# Tuning a minibinder against a DUF1934 protein

The target is a DUF1934 domain-containing protein from Coprobacillaceae, and its sequence here may cover just one domain. The site is built mostly from β-strands and their adjoining loops, with aromatic, aliphatic and acidic side chains mixed together.

Target sequence: MKKQITVQYKSIFKYEDHQETMKCQGIGEIEQTPQLTVISFQDQDQIIQIELHEEHVILKHGMSKLKLVKNKKVMNHYATDYGMIELTSLLHMIDTKNGIKMKYTNYDHQHVINEAYVLLTYKEYHDETEYENETVKEIIN

The starting binder, a helical design of 88 residues: MSIAEKFVEKFKKNKYKDRKETREFFAEIRKELRKLKKQGKKEEAKKFMKQFSKKFKPYAKKYKKKGGSITRALSIAMIQLIQMFQVQ

Modelled complex:
Amino acid sequence: MKKQITVQYKSIFKYEDHQETMKCQGIGEIEQTPQLTVISFQDQDQIIQIELHEEHVILKHGMSKLKLVKNKKVMNHYATDYGMIELTSLLHMIDTKNGIKMKYTNYDHQHVINEAYVLLTYKEYHDETEYENETVKEIIN
Amino acid sequence: MSIAEKFVEKFKKNKYKDRKETREFFAEIRKELRKLKKQGKKEEAKKFMKQFSKKFKPYAKKYKKKGGSITRALSIAMIQLIQMFQVQ
């Protein structure tokens, strides 16, 4: 069962000598079953999607796709317009109580590329015309 | 000569010896990309990335075969550049 949501998304990528921060927001969807939660929304021309599986997370952003497993290094590879990316990721922490909060490290073989921090929050989206007949709800999972 | 070609030629001529010099070289590239994005020149930034990646790839492969600390710095720097461009 899919529901419309408003999404706030922030990521910070820390490198040895600089960091990159991305913030975006938008209308998206959440689909929840006992074994799988999928949150997706569009950031301008790129789709961001997080899949919460029982034992792993799939994080998609544009052409990138990462499988993350807590406390386990997982190798990923994907093609881009600018070359092939091959990297290994180690998920250190994930908290899903109030949205999604994650910390993971990306490696090239044994060498650290960056540490990533992701925060996603969302609430149920309602059409403006519906507000006159309903109590507005904010739902944070 | 394109801006991407100028950066490749600069790398060739300067014979960077260590990770710090390599990181500083790629920091200049990231600065150029941020400038283009701030000016609303997305298509010029895409063209730069394609040209630089294509022309620099042979050097990245050459260094990777030789190994060593500079090879790792180049590999990491290229991944960072591609990720930075795609995320922002």

Every structure and every effect on binding below is computed, so treat them as plausible estimates that nobody has measured.

At the start, the binder's helix 2 faces target E16, D17, H18 and E20, helix 3 lies against target Y82, and helix 4 runs across the strands. Target residues are always labelled as such, and all others belong to the binder. Each round makes its swaps on the best design so far and is compared with it.

## Round 1: R72->Q + V87->L

R72->Q + V87->L ranks worse, so the starting design stays. Both positions are on helix 4, where R72 rests against target H111 and V87 against target F13 and M22. The variant has no reliable placement, so its new contacts are unknown. Leucine may fit poorly in the space that holds the smaller valine, but this round cannot separate the swaps.

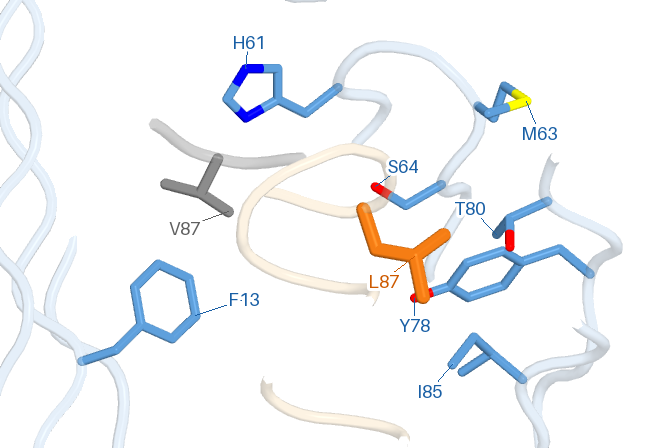
V87->L overlaid on the earlier pose near target F13, H61 and Y78, with the old side chain gray, the new one orange and target residues blue. Here and below, any dashes link polar atoms that lie close in one sampled model; the text goes by what most predictions agree on, which may be fewer bonds.

## Round 2: R19->S + R30->A + F85->Y

R19->S + R30->A + F85->Y is computed to be strongly unfavorable and is dropped. On helix 2, R19 forms a salt bridge with target E16 and R30 hydrogen bonds to target H18, while F85 on helix 4 leans on target Y82. The variant's position is uncertain. Serine and alanine lack arginine's reach and charge, a plausible cost beside this acidic stretch.

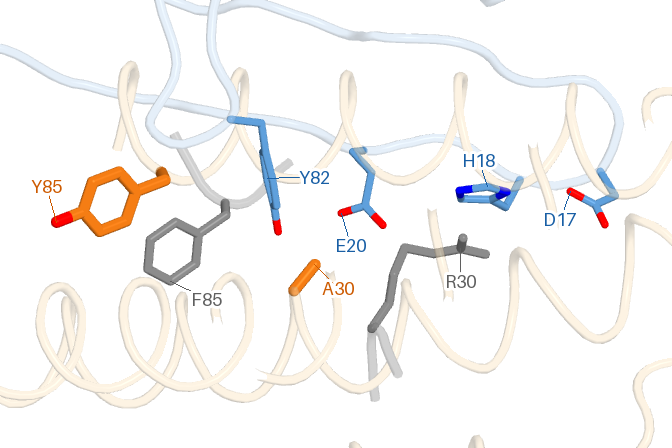
R30->A and F85->Y with target D17, H18, E20 and Y82.

## Round 3: R30->E + R34->M

With R30->E + R34->M, the design ranks far worse, and neither swap is kept. The original helix 2 arginines engage target H18 and E20, respectively. No dependable pose emerges, but the chemistry suggests a reason: methionine cannot replace the salt bridge to target E20, and glutamate brings negative charge toward an already acidic surface.

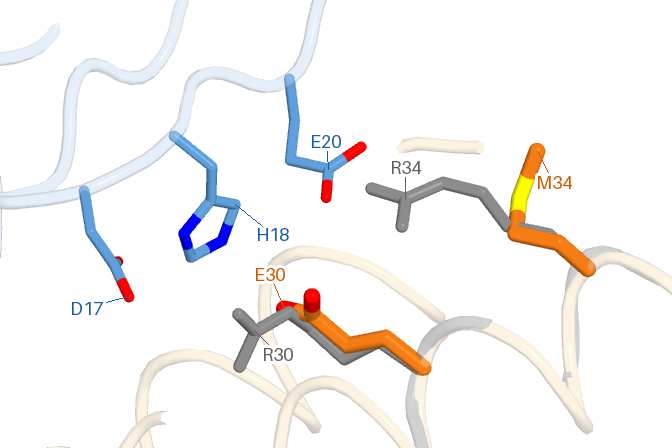
R30->E and R34->M overlaid on the earlier pose, beside target D17, H18 and E20.

## Round 4: R23->I + R30->G

R23->I + R30->G ranks far worse and is discarded. R23 pairs with target E16 and D17, which isoleucine cannot do. Glycine offers target H18 no side chain and may also loosen helix 2. These remain inferences, since the variant cannot be placed with confidence.

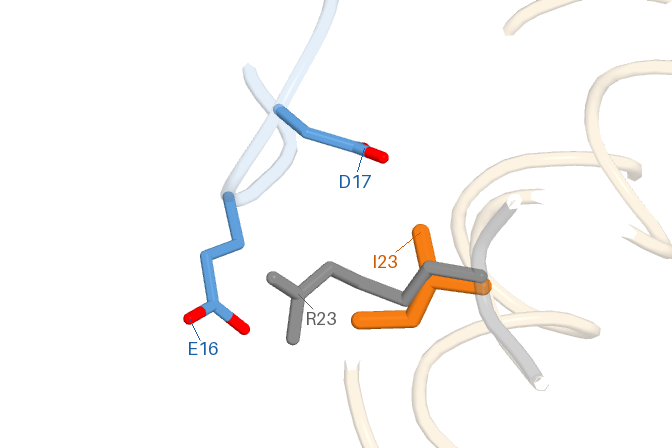
R23->I overlaid on the earlier pose, next to target E16 and D17.

## Round 5: K46->A + M49->L

The pair K46->A + M49->L is computed to be unfavorable and is left behind. On helix 3, K46 only grazes target Y82, whereas M49 sits against it. A flexible methionine may follow the aromatic ring better than a branched leucine, although there is no trustworthy model of the new contacts.

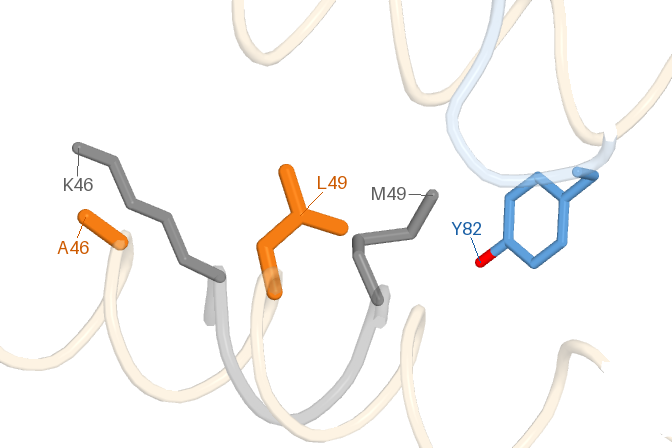
K46->A and M49->L around target Y82.

## Round 6: K50->Y + I82->R

K50->Y + I82->R ranks far worse, leaving the starting design in place. K50 on helix 3 lies along target Y82, and I82 on helix 4 nestles among target T80, Y82 and I85. The variant's pose is unresolved. Forcing a long, charged arginine into that largely nonpolar spot is a likely problem, though the tyrosine could contribute.

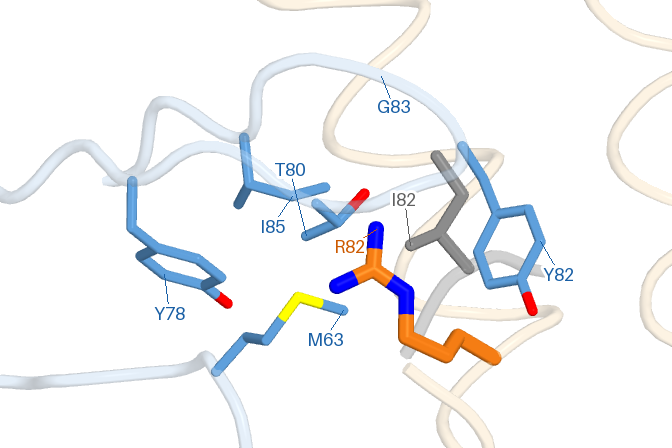
I82->R overlaid on the earlier pose, among target Y78, T80, Y82 and I85.

## Round 7: R23->Q + Q83->I

R23->Q + Q83->I ranks better and becomes the best design so far. Q23 gives up the salt bridges to target E16 and D17 but still rests against the latter. On helix 4, position 83 trades a hydrogen bond to target N114 for nonpolar contact with target L87. That hydrophobic match may outweigh the losses, which include V87's contact with target M22 and Q88's hydrogen bond to target E20. Neither swap is tested alone.

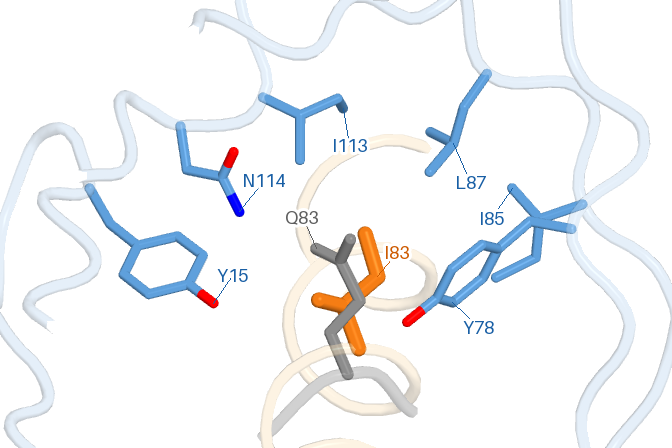
Q83->I with target Y15, I85, L87, I113 and N114.

## Round 8: R34->D + S53->D

R34->D + S53->D is computed to be highly unfavorable and is not kept. Beforehand, R34 pairs with target E20, and S53 on helix 3 just brushes target Y82. The variant gives no reliable pose, but an aspartate at 34 would be expected to turn attraction into repulsion.

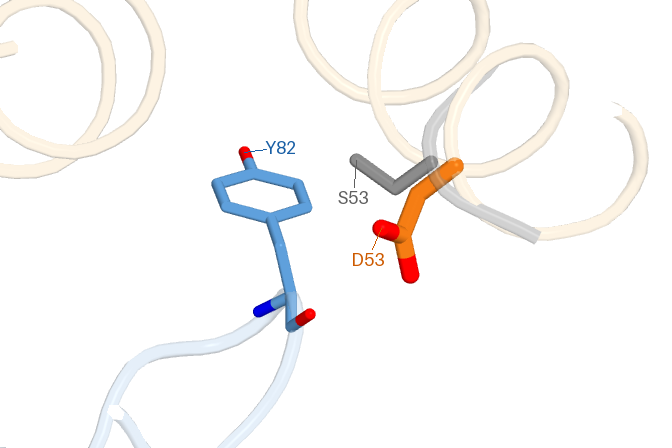
S53->D overlaid on the earlier pose, near target Y82.

## Round 9: F85->Y + Q86->D

After F85->Y + Q86->D the design ranks worse, so both swaps are dropped. Y85 meets target Y82 as the phenylalanine does. Near the end of helix 4, Q86 touches target T80 and hydrogen bonds with target Q46 and D81, while the shorter D86 bonds to target H61 and S64 instead. I76 also loses target I113, and K46 switches from target D45 to target D81, suggesting a less suitable seating of the binder.

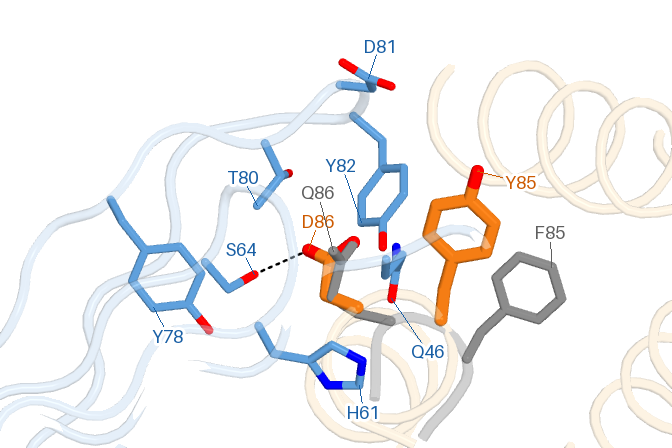
F85->Y and Q86->D with target Q46, H61, S64, T80, D81 and Y82.

## Round 10: R34->K + T71->A

R34->K + T71->A is computed to be favorable, and both swaps carry forward. Lysine preserves the salt bridge to target E20, and Q88 now touches that residue too. Position 71 has no lasting target contact before or after. Alanine may steady helix 4, but the contacts alone do not clearly explain the gain.

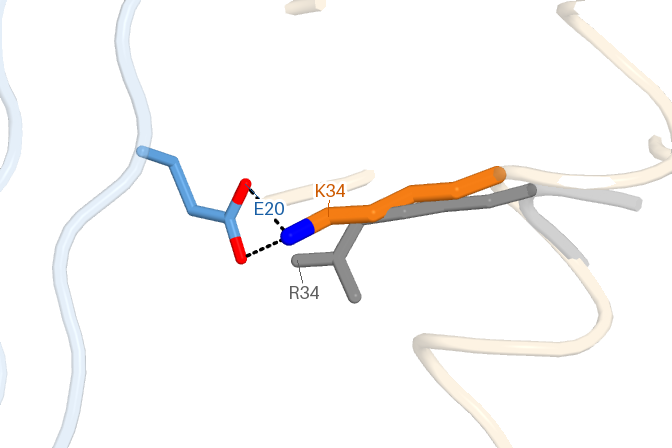
R34->K opposite target E20.

## Round 11: R19->K + K42->M

R19->K + K42->M ranks better and is adopted. K19 maintains the salt bridge with target E16. On helix 3, K42 hydrogen bonds to target Q44, whereas M42 only skims target Q44 and D45. With no new interaction to point to, the contacts leave this improvement unexplained.

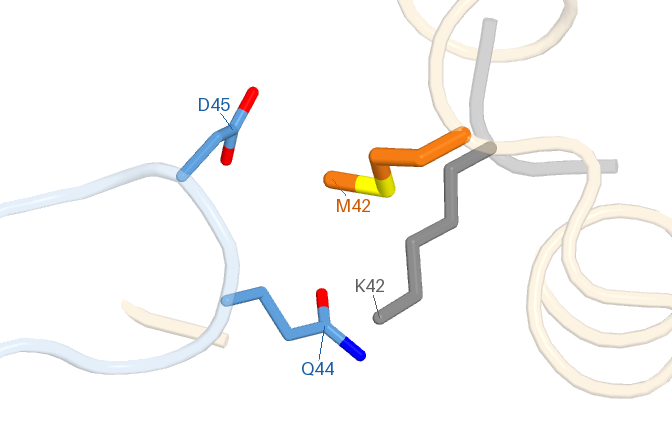
K42->M beside target Q44 and D45.

## Round 12: K50->M + I83->M

The combination K50->M + I83->M ranks far worse and is rejected. Position 50 still meets target Y82, and 83 still meets target L87, but Q86 loses its hydrogen bonds to target Q46 and H61. Perhaps the longer, unbranched side chain at 83 shifts the end of helix 4, although the swap at 50 cannot be cleared.

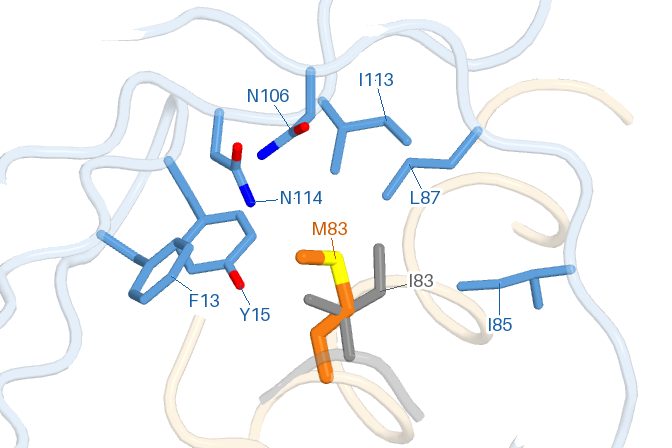
I83->M among target F13, Y15, I85, L87 and I113.

## Round 13: I79->W + I83->V

I79->W + I83->V is computed to be strongly unfavorable and goes no further. On helix 4, I79 fits against target I85, D108 and I113, while the bulkier W79 reaches target Y15, L87 and I113. The smaller V83 loses target L87 and scarcely reaches target Y78. Q80 also lets go of the backbone of target I113. New hydrogen bonds to target D108 and H18 apparently do not make up for the altered packing.

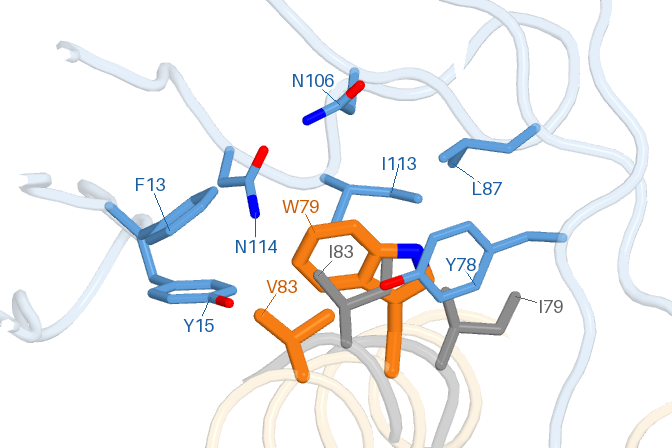
I79->W and I83->V with target Y15, Y78, L87 and I113.

## Round 14: E43->Y + I82->K

E43->Y + I82->K ranks worse, so the round 11 design stays. Y43 on helix 3 removes a negative charge near target D45 but finds no stable partner. K82 retains target Y82 and I85 while losing target T80, and I83 comes away from target L87. Together with round 6, this suggests that position 82 is a poor home for a long, positive side chain.

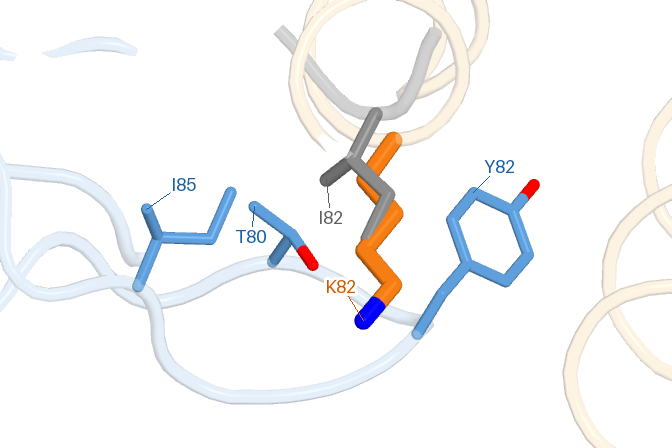
I82->K with target T80, Y82 and I85.

## Round 15: Q23->N + K34->N + K37->E

With Q23->N + K34->N + K37->E, all on helix 2, the design ranks far worse and is set aside. The shorter N23 hardly reaches target D17, and N34 loses the salt bridge to target E20. Position 37 has no steady contact either way, but glutamate makes the helix less positive, which probably suits this acidic surface poorly. Farther off, Q86 loses its bonds to target Q46 and H61.

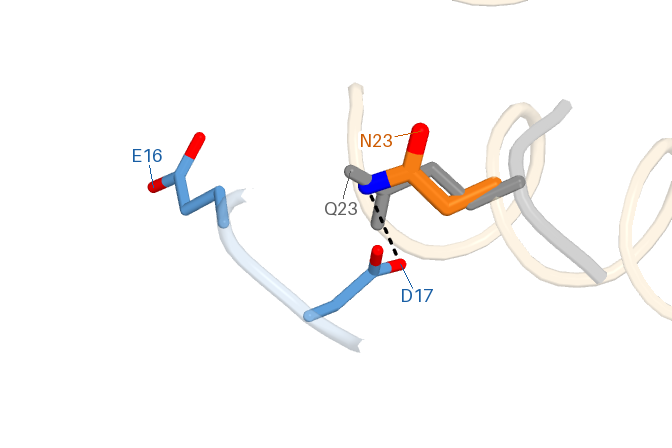
Q23->N near target E16 and D17.

## Round 16: K50->L + S75->R + I76->T

K50->L + S75->R + I76->T is computed to be favorable and gives the new best design so far. L50 offers target Y82 a fully nonpolar partner in place of lysine. On helix 4, S75 only grazes target D108, whereas R75 lies against it and forms a salt bridge. T76 gives up most of isoleucine's contact with target H111 and I113. The new charge pair is an appealing explanation, but the swaps are only tested together.

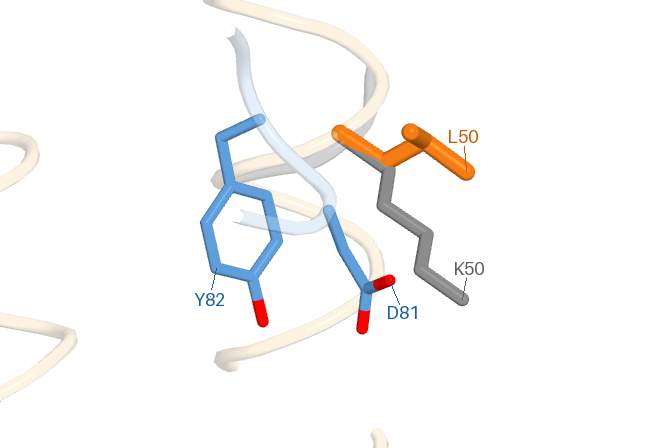
K50->L beside target D81 and Y82.

## Round 17: M42->K + M49->L

M42->K + M49->L ranks worse and is not carried forward. Where M42 makes only glancing contact, K42 forms a salt bridge with target D45, and K46 moves from that residue to target D81. L49 still touches target Y82. The contacts show no obvious defect, though the result fits a preference for methionine at 42 (round 11), at 49 (round 5), or both.

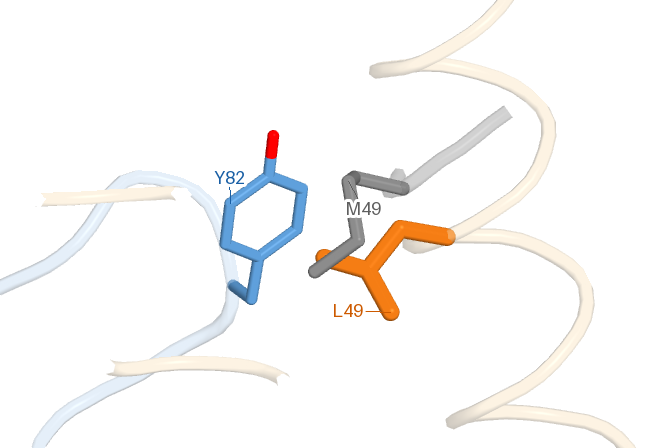
M49->L against target Y82.

## Round 18: Q51->E + R72->Q

Q51->E + R72->Q ranks about the same, so the round 16 design stays. Position 51 on helix 3 has no persistent target contact in either form. Q72 reproduces arginine's packing and hydrogen bond with target H111, suggesting that this contact does not need a positive charge.

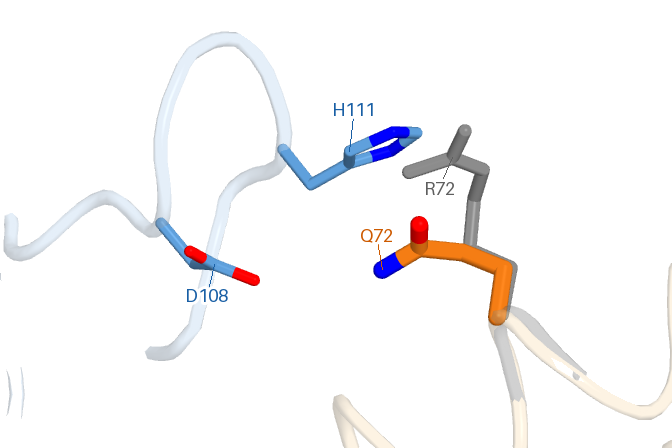
R72->Q with target D108 and H111.

## Round 19: R72->Q + F85->M

R72->Q + F85->M is computed to be roughly neutral and is not adopted. Q72 again holds target H111, and M85 takes over phenylalanine's contact with target Y82, so a ring seems optional there. The repeated tolerance of Q72 points to V87->L as the likelier cost in round 1, although the surrounding design has changed.

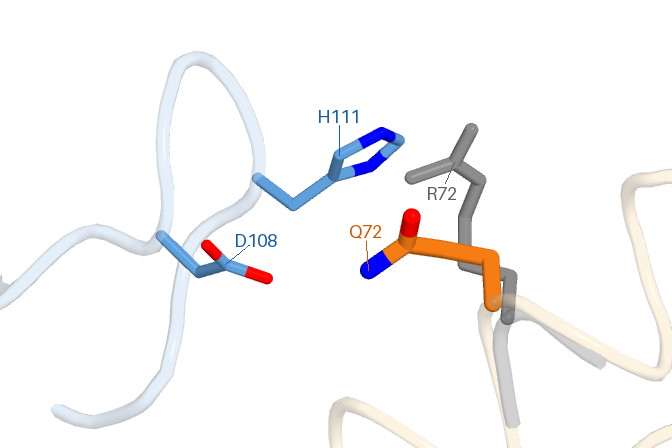
R72->Q near target H111 and D108.

## What the predictions favor

The overall best is the round 16 design, which ranks far better than the start and has a confidently predicted interface. It carries R19->K + R23->Q + R34->K + K42->M + K50->L + T71->A + S75->R + I76->T + Q83->I.

Final sequence: MSIAEKFVEKFKKNKYKDKKETQEFFAEIRKELKKLKKQGKMEEAKKFMLQFSKKFKPYAKKYKKKGGSIARALRTAMIQLIIMFQVQ

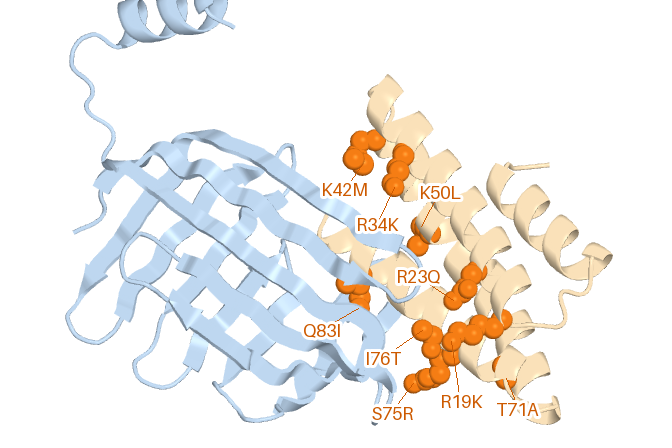
The whole final complex, with the target pale blue, the binder pale orange and side chains that differ from the start as orange spheres.

Because swaps always come in groups, preferences at single positions are inferred. In the center, the predictions favor isoleucines at 79, 82 and 83, covering target T80, Y82, I85, L87 and I113. V87 sits against target F13, and Q86 hydrogen bonds with target Q46, H61 and S64. Around target Y82 they favor nonpolar side chains: M49, L50, and phenylalanine or methionine at 85.

Around that core, they favor long, positive side chains facing the target's acids: K19 for target E16, R30 and K34 for target E20, and R75 for target D108. Glutamine serves at 23, and either arginine or glutamine at 72.

The changes to avoid, as far as these predictions go, are stripping the positive charge from 30 or 34, adding acids to helix 2, putting a positive charge at 82, and resizing or reshaping the central isoleucines, even with other hydrophobic residues.